User: The target is a Tox-URI2 domain-containing protein: MLRQRSKIRVSLDDKPAEGYSLRDSETGEVQKYGETTRGERRFGTQKRYSKKYMKENKVDYQKEATGTKKEMHEWQHQKIREYKKVNGRRPPKNKNDY
The starting design is an antibody Fv: VH: QVQLQQPGTDLVKPGASVKLSCKASGYSFTIYIMHWVKQRPGQGLEWIGNINPGRGKTNQNEKFKNKATLTVDKSSSTAYMHLSSLTSEDSAVYYCAILPYPPSYWGQGTTLTVSS VL: DIVMTQSQKFMSTSVGDRVSVTCKASQNSKKRIAWYQQKPGQSPKALIYSASTRRSGVPDRFTGSGSGTDFTLTISDVQSEDLTEYFCEQVKRRRRTFGGGTKLEIK

Co-folded model of the target and the binder:
Amino acid sequence: MLRQRSKIRVSLDDKPAEGYSLRDSETGEVQKYGETTRGERRFGTQKRYSKKYMKENKVDYQKEATGTKKEMHEWQHQKIREYKKVNGRRPPKNKNDY
Amino acid sequence: QVQLQQPGTDLVKPGASVKLSCKASGYSFTIYIMHWVKQRPGQGLEWIGNINPGRGKTNQNEKFKNKATLTVDKSSSTAYMHLSSLTSEDSAVYYCAILPYPPSYWGQGTTLTVSS
Amino acid sequence: DIVMTQSQKFMSTSVGDRVSVTCKASQNSKKRIAWYQQKPGQSPKALIYSASTRRSGVPDRFTGSGSGTDFTLTISDVQSEDLTEYFCEQVKRRRRTFGGGTKLEIK
Repeated sequence: MLRQRSKIRVSLDDKPAEGYSLRDSETGEVQKYGETTRGERRFGTQKRYSKKYMKENKVDYQKEATGTKKEMHEWQHQKIREYKKVNGRRPPKNKNDY
Repeated sequence: QVQLQQPGTDLVKPGASVKLSCKASGYSFTIYIMHWVKQRPGQGLEWIGNINPGRGKTNQNEKFKNKATLTVDKSSSTAYMHLSSLTSEDSAVYYCAILPYPPSYWGQGTTLTVSS
Repeated sequence: DIVMTQSQKFMSTSVGDRVSVTCKASQNSKKRIAWYQQKPGQSPKALIYSASTRRSGVPDRFTGSGSGTDFTLTISDVQSEDLTEYFCEQVKRRRRTFGGGTKLEIK
């Protein structure tokens, strides 16, 4: 079965997106790098995670970058790899390097 | 590898101000919170405050709220601490450090001498 | 702020001994405590994080223990290079605090 080529992007690649980190609410340590096309709520607050999720996981959302979906996917990959290089492991809440 | 580069010494007069620098390299500057720590000769470590380089948000020890101002320049990957109204009590070694679990990286410190 | 107290400023010991440095937190800090060694003229060096996890390259004679408010750094088979100063730090809060330090001296 042919796998979809990893560099092929669907029609959403040019959509606006933002890159973010989730950080420990107490220490500020990075727990995850992510990207999203969901935009922002009124007054610029994030739409990716519920307040319940953020509270239960004791994380804060930090907007880190903006760009297209393609750019933020590449940004996310770069941040995870940089974190892994420095720390010897992925951020605790990132499931893979991509 | 991760390096935090600080000037080795700085000599200033009482009443003046100084801006201490900490240049980060070997990692993406916004990954870690940058901390500043004071150590007077023969004394322990005293946490001054920190700054989130991505947001510019600071947290400071109340003792230093009117003494130290923390800033960053993301384009040069450099953190700064501005110390005002200097007195002899400000003579100390000042460290910049990344203090998460792990890693922990410290600059070599800047020895600030406040003397007439 | 969480106040970190190291009640003994100085401790005397001998090479080959077992010594324990204590640190008390004013509030429950779970296991979010780090221990540092500082030799004269040098920046601090992290030894232990998460109260008991030894950092890579740190000799196994250094052992951290404790949870909540009472924490201990134990050095077994003390070596001459261990006769220096040790600090605890709470890393539970964004506003970090250090203990006052404990200097190990030759008996």
How does it sit?

Advisor: Binder residues here carry VH or VL, unlabelled ones are the target's, and numbering is sequential along each chain. All structures and binding effects are computed, so experiments might disagree.

CDR-H1 lies against a target helix, where VH S28 hydrogen-bonds to K79, and VH Y32 rests on V86 and bonds to N87. VH I31 makes a backbone hydrogen bond with R23, and VH I33 covers G28. CDR-H2 meets the strand residue Q62, while CDR-H3 meets E29. VL R32, VL R93 and VL R94 form salt bridges with D24, E26 and D60, respectively.

User: Tell me whether VH G54→V + VL R93→E leaves predicted binding better or worse than the start.

Advisor: Far better, making this the running best. Glycine only grazes Q62, whereas valine packs against Q62 and E64, plausibly filling a gap over the strand. The VL swap gives up the E26 salt bridge. Elsewhere, VH S28 gains E82, while VH R55 and VH Y101 lose packing. Neither swap can be credited alone.

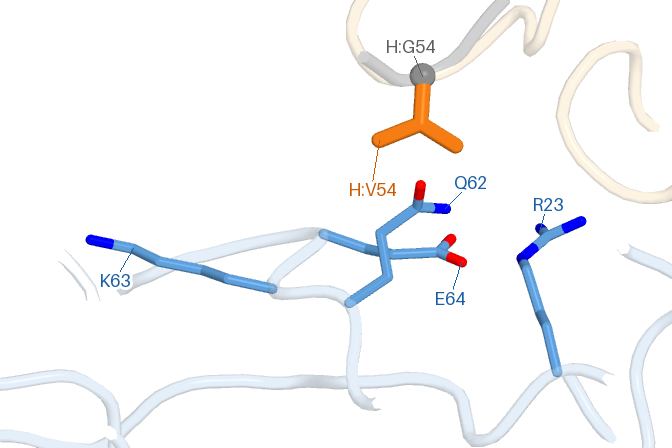
VH G54→V is shown near R23, Q62 and E64, with the old side chain gray, the new orange and target residues blue. These views use one predicted model apiece and draw its polar contacts as dashes; the discussion ignores those that don't recur across predictions.

User: Would VH N52→S + VH R55→L + VL K30→D be expected to bind less well than the running best?

Advisor: Yes, less well. Serine loses asparagine's hydrogen bond to Q62, and leucine trades a salt bridge with E40 for packing on Q62. The VL swap removes a like charge near K58 but finds no steady partner. The lost polar contacts may outweigh that relief.

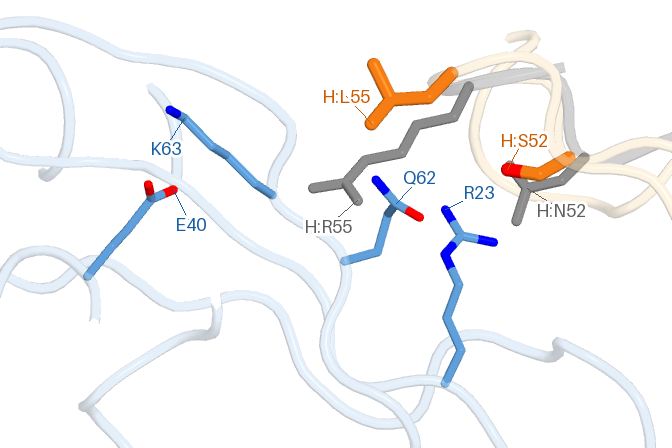
VH N52→S + VH R55→L is shown near E40 and Q62.

User: Is VH S28→L predicted to strengthen or weaken binding?

Advisor: To weaken it sharply. Serine hydrogen-bonds to K79 and E82, and with leucine the antibody cannot be placed reliably. A bulky, nonpolar group probably suits this charged helix face poorly.

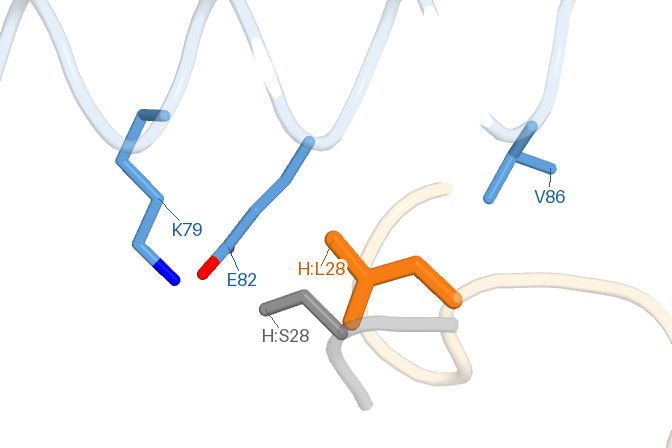
VH S28→L is shown near K79, E82 and V86.

User: Does VH V54→I + VL R32→E leave modelled binding better or worse?

Advisor: Far worse. Beforehand, valine packs on Q62 and E64, and arginine brushes D24, E26 and T27; afterwards, no dependable arrangement emerges. Glutamate may be repelled by that acidic loop, or isoleucine may crowd the strand.

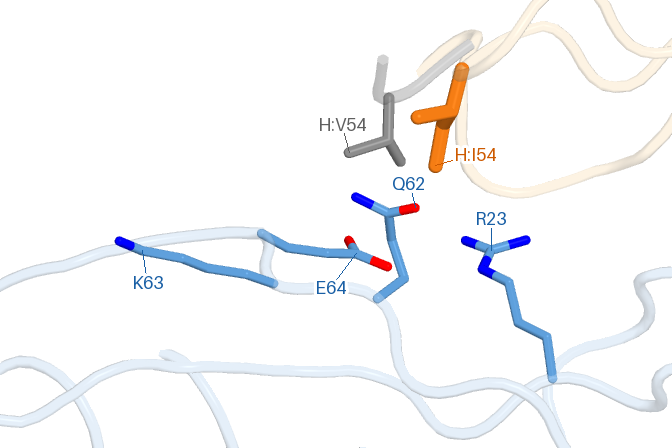
VH V54→I is shown near Q62 and E64.

User: Would VH G26→A + VH Y27→V + VL R32→E be expected to bind less well?

Advisor: Yes, much less well. Both original VH residues lightly touch V86, and the variant's placement is uncertain. Glutamate beside the acidic loop is again a suspect, though the VH swaps could also reshape CDR-H1.

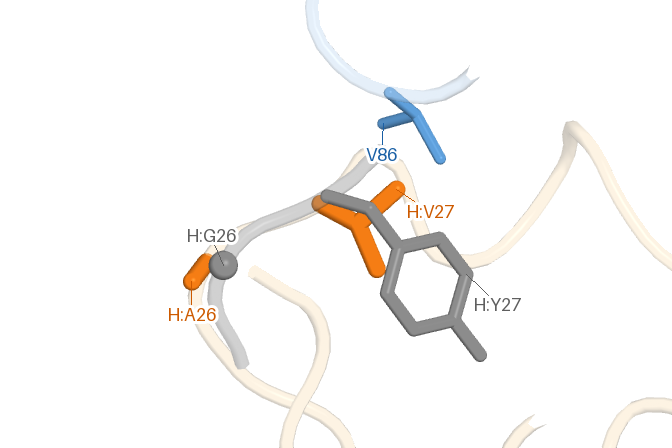
VH G26→A + VH Y27→V is shown near V86.

User: Is VH Y27→V + VL R32→L predicted to strengthen or weaken binding?

Advisor: To weaken it greatly, leaving no trustworthy pose. No negative charge is added here, so repulsion cannot explain every loss involving VL R32. The light original contacts, with V86 and the acidic loop, do not reveal which swap matters.

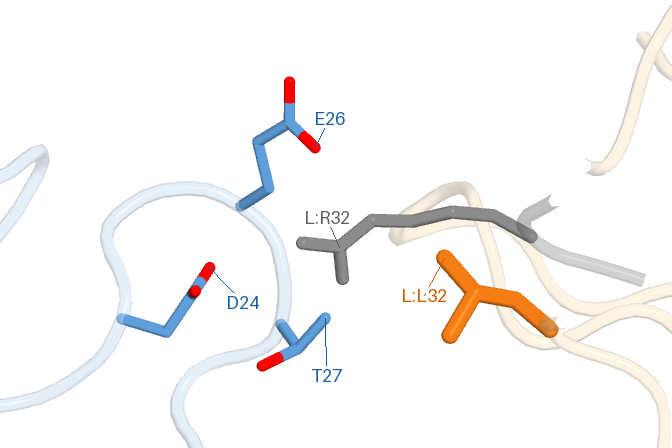
VL R32→L is shown near D24, E26 and T27.

User: Tell me whether VH I33→Y leaves predicted binding better or worse.

Advisor: Better, and it joins the running best. Both side chains lie on G28. Glycine leaves the target's backbone exposed, which tyrosine may cover more effectively. VH R55 also regains packing on Q62, while VH I31 loses packing on E82.

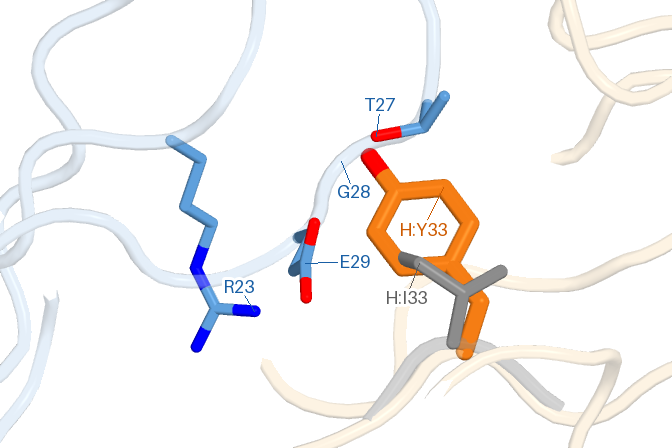
VH I33→Y is shown near R23, T27, G28 and E29.

User: Would VH I31→E + VL R32→N be expected to bind less well?

Advisor: Yes, far less well, with no settled placement. Isoleucine packs on Y83 and makes a backbone bond with R23, while arginine pairs with D24 in the running best. Charging a hydrophobic contact and removing a salt bridge could both be costly.

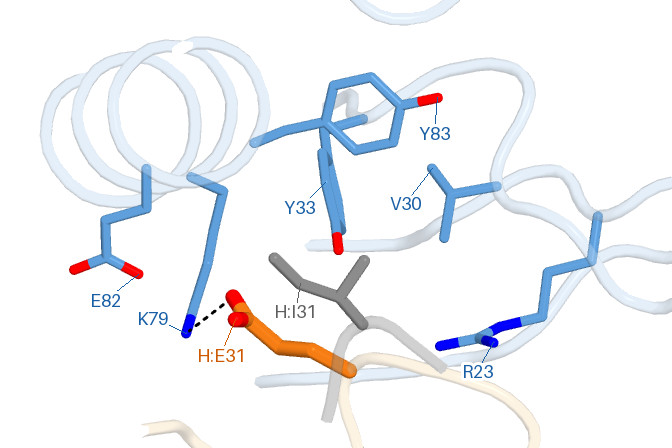
VH I31→E is shown near R23, E82 and Y83.

User: Is VH S28→D predicted to strengthen or weaken binding?

Advisor: Neither; predicted binding stays about the same, so serine remains. Aspartate replaces the hydrogen bonds to K79 and E82 with a salt bridge to K79, apparently an even trade between small polar residues.

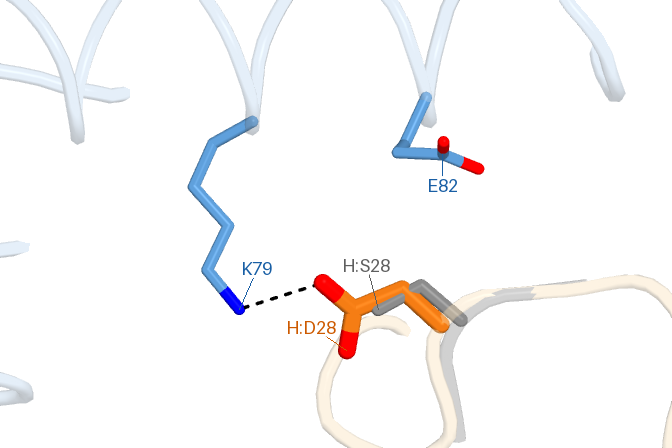
VH S28→D is shown near K79 and E82.

User: Does VH Y32→R + VH Y101→F leave modelled binding better or worse?

Advisor: Far worse. Arginine keeps the N87 bond and pairs with E29, phenylalanine packs on E29 where tyrosine only grazed it, and CDR-H3 gains helix contacts. However, VH Y32's packing on V86 disappears, as does the backbone bond between VH I31 and R23. Those may matter more than the additions.

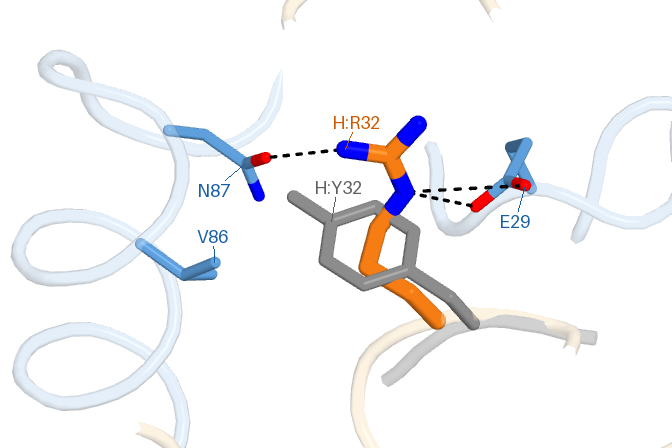
VH Y32→R is shown near E29, V86 and N87.

User: Would VH S28→G + VH Y33→I + VL R94→S be expected to bind less well?

Advisor: Yes, much less well, and its position on the target is unclear. It removes the hydroxyl facing K79 and E82, reverses the favorable swap over G28, and drops an arginine that engages S25, E26 and D60. Their individual costs cannot be separated.

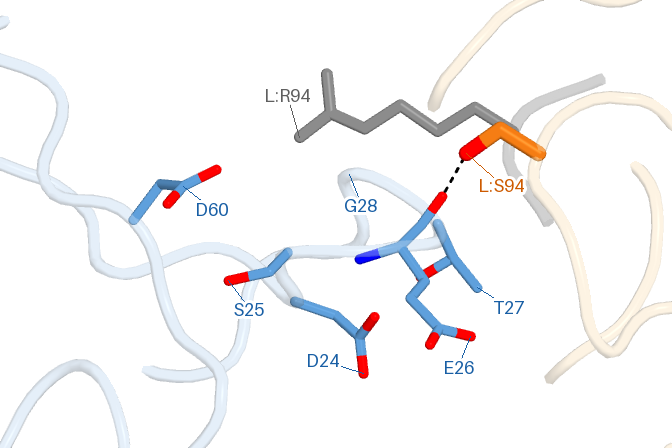
VL R94→S is shown near S25, E26 and D60.

User: Is VH Y101→T predicted to strengthen or weaken binding?

Advisor: Neither, so the running best is unchanged. Both residues only skim E29, suggesting the ring contributes little here.

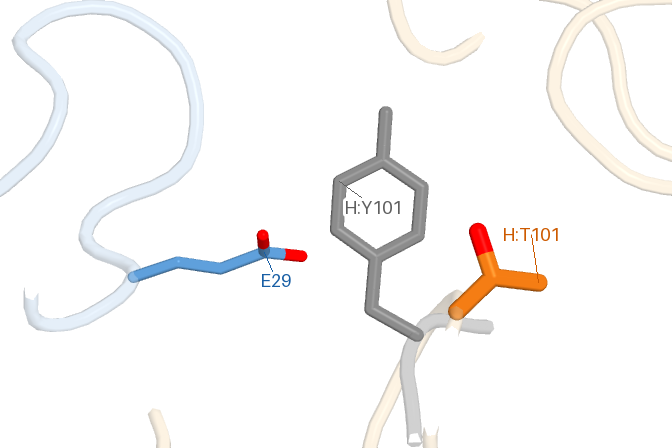
VH Y101→T is shown near E29.

User: Tell me whether VH R55→N + VH P100→E + VH Y101→T leaves predicted binding better or worse.

Advisor: Better, and all three carry forward. Asparagine keeps the Q62 hydrogen bond. Glutamate packs on E29 despite their like charges, where proline had no steady contact, and threonine now makes a backbone bond with E29. VH I31 and VH Y32 gain helix packing, though VL R94 loses its D60 salt bridge. Since threonine alone is neutral, the gain seems to need at least one other swap, perhaps through a resettled CDR-H3.

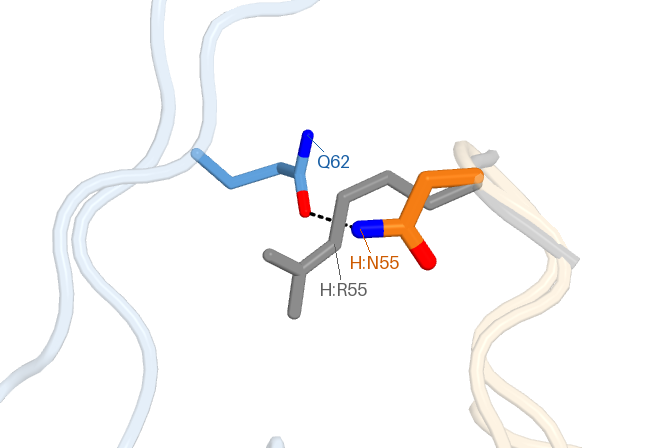
VH R55→N is shown near Q62.

User: Would VH Y33→F be expected to bind less well?

Advisor: Yes, far less well. Without the hydroxyl, the ring loses steady contact with G28 and the antibody shifts, separating VH Y27 from V86 and VH S28 from E82. The hydroxyl may help seat the ring, although no specific hydrogen bond explains this.

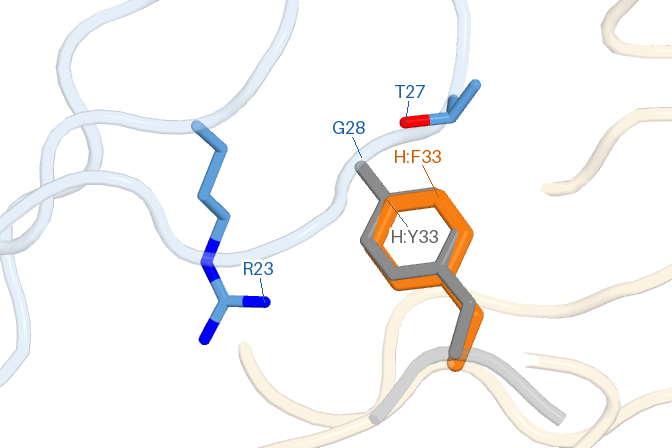
VH Y33→F is shown near R23, T27 and G28.

User: Is VH Y32→R + VH E100→D predicted to strengthen or weaken binding?

Advisor: To weaken it greatly. Aspartate still packs on E29 and arginine still bonds to N87, but the ring's packing on V86 and N87 is gone. The bond between VH I31 and R23 vanishes again, casting suspicion on the shared VH Y32→R without isolating it.

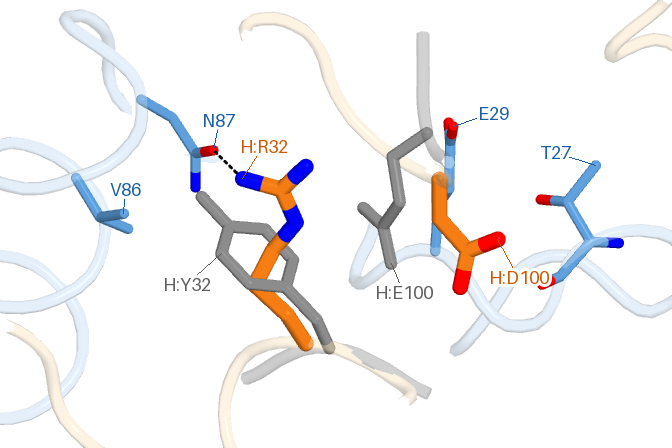
VH Y32→R + VH E100→D is shown near E29, V86 and N87.

User: Does VH N55→L + VH E100→A + VL K92→R leave modelled binding better or worse?

Advisor: Worse. Leucine replaces the Q62 hydrogen bond with packing, alanine still meets E29, and the VL position stays marginal to E26. VH Y32 also loses packing on N87, and VL R94 a backbone bond to E26. Both variants with VH L55 fall behind, hinting at a polar preference there.

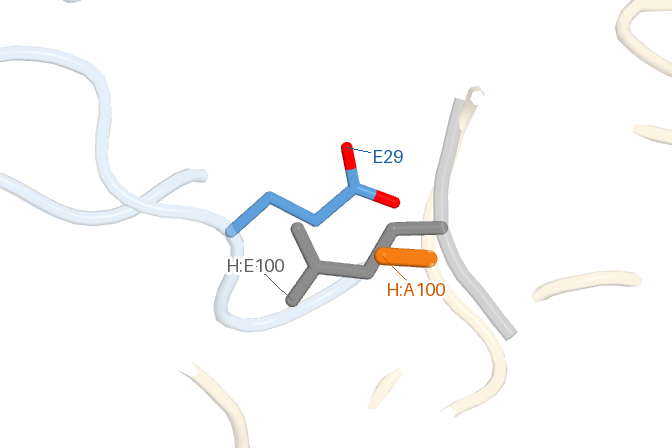
VH E100→A is shown near E29.

User: Is VH P102→E predicted to strengthen or weaken binding?

Advisor: To weaken it sharply, with no reliable docking. Proline only brushes R89, so contacts explain little. Its rigidity may shape CDR-H3 in a way that a possible salt bridge cannot replace.

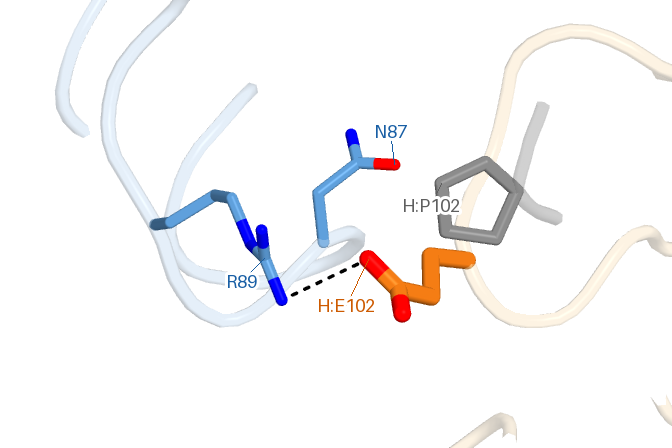
VH P102→E is shown near N87 and R89.

User: Which design is best overall?

Advisor: The one carrying VH I33→Y + VH G54→V + VH R55→N + VH P100→E + VH Y101→T + VL R93→E. It is predicted to bind far better than the start, with a confidently modelled interface.

Its sequence is: VH: QVQLQQPGTDLVKPGASVKLSCKASGYSFTIYYMHWVKQRPGQGLEWIGNINPVNGKTNQNEKFKNKATLTVDKSSSTAYMHLSSLTSEDSAVYYCAILETPPSYWGQGTTLTVSS VL: DIVMTQSQKFMSTSVGDRVSVTCKASQNSKKRIAWYQQKPGQSPKALIYSASTRRSGVPDRFTGSGSGTDFTLTISDVQSEDLTEYFCEQVKERRRTFGGGTKLEIK

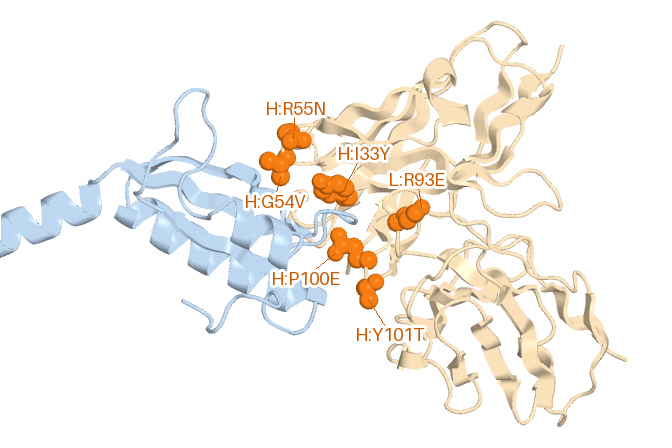
The whole final complex is shown with the target pale blue, the binder pale orange and the changed side chains as orange spheres.

User: What does this target want from a binder?

Advisor: Along the helix, the predictions favor a small polar residue at VH 28 facing K79, hydrophobic VH I31 against Y83, and aromatic VH Y27 and VH Y32 on V86. Over G28, they favor tyrosine specifically at VH 33. On the strand, they favor compact VH V54 between two asparagines, VH N52 and VH N55, that bond to Q62. In the acidic loop, backbone bonds link VH T101 to E29 and VL R94 to S25 and E26, while VH E100 shows that charge matching alone is a poor guide.

The clearest things to avoid are leucine at VH 28, phenylalanine at VH 33 and glutamate in place of VH P102. Replacing VH Y27, VH Y32 or VL R32 also looks unfavorable, though that evidence comes only from combined swaps.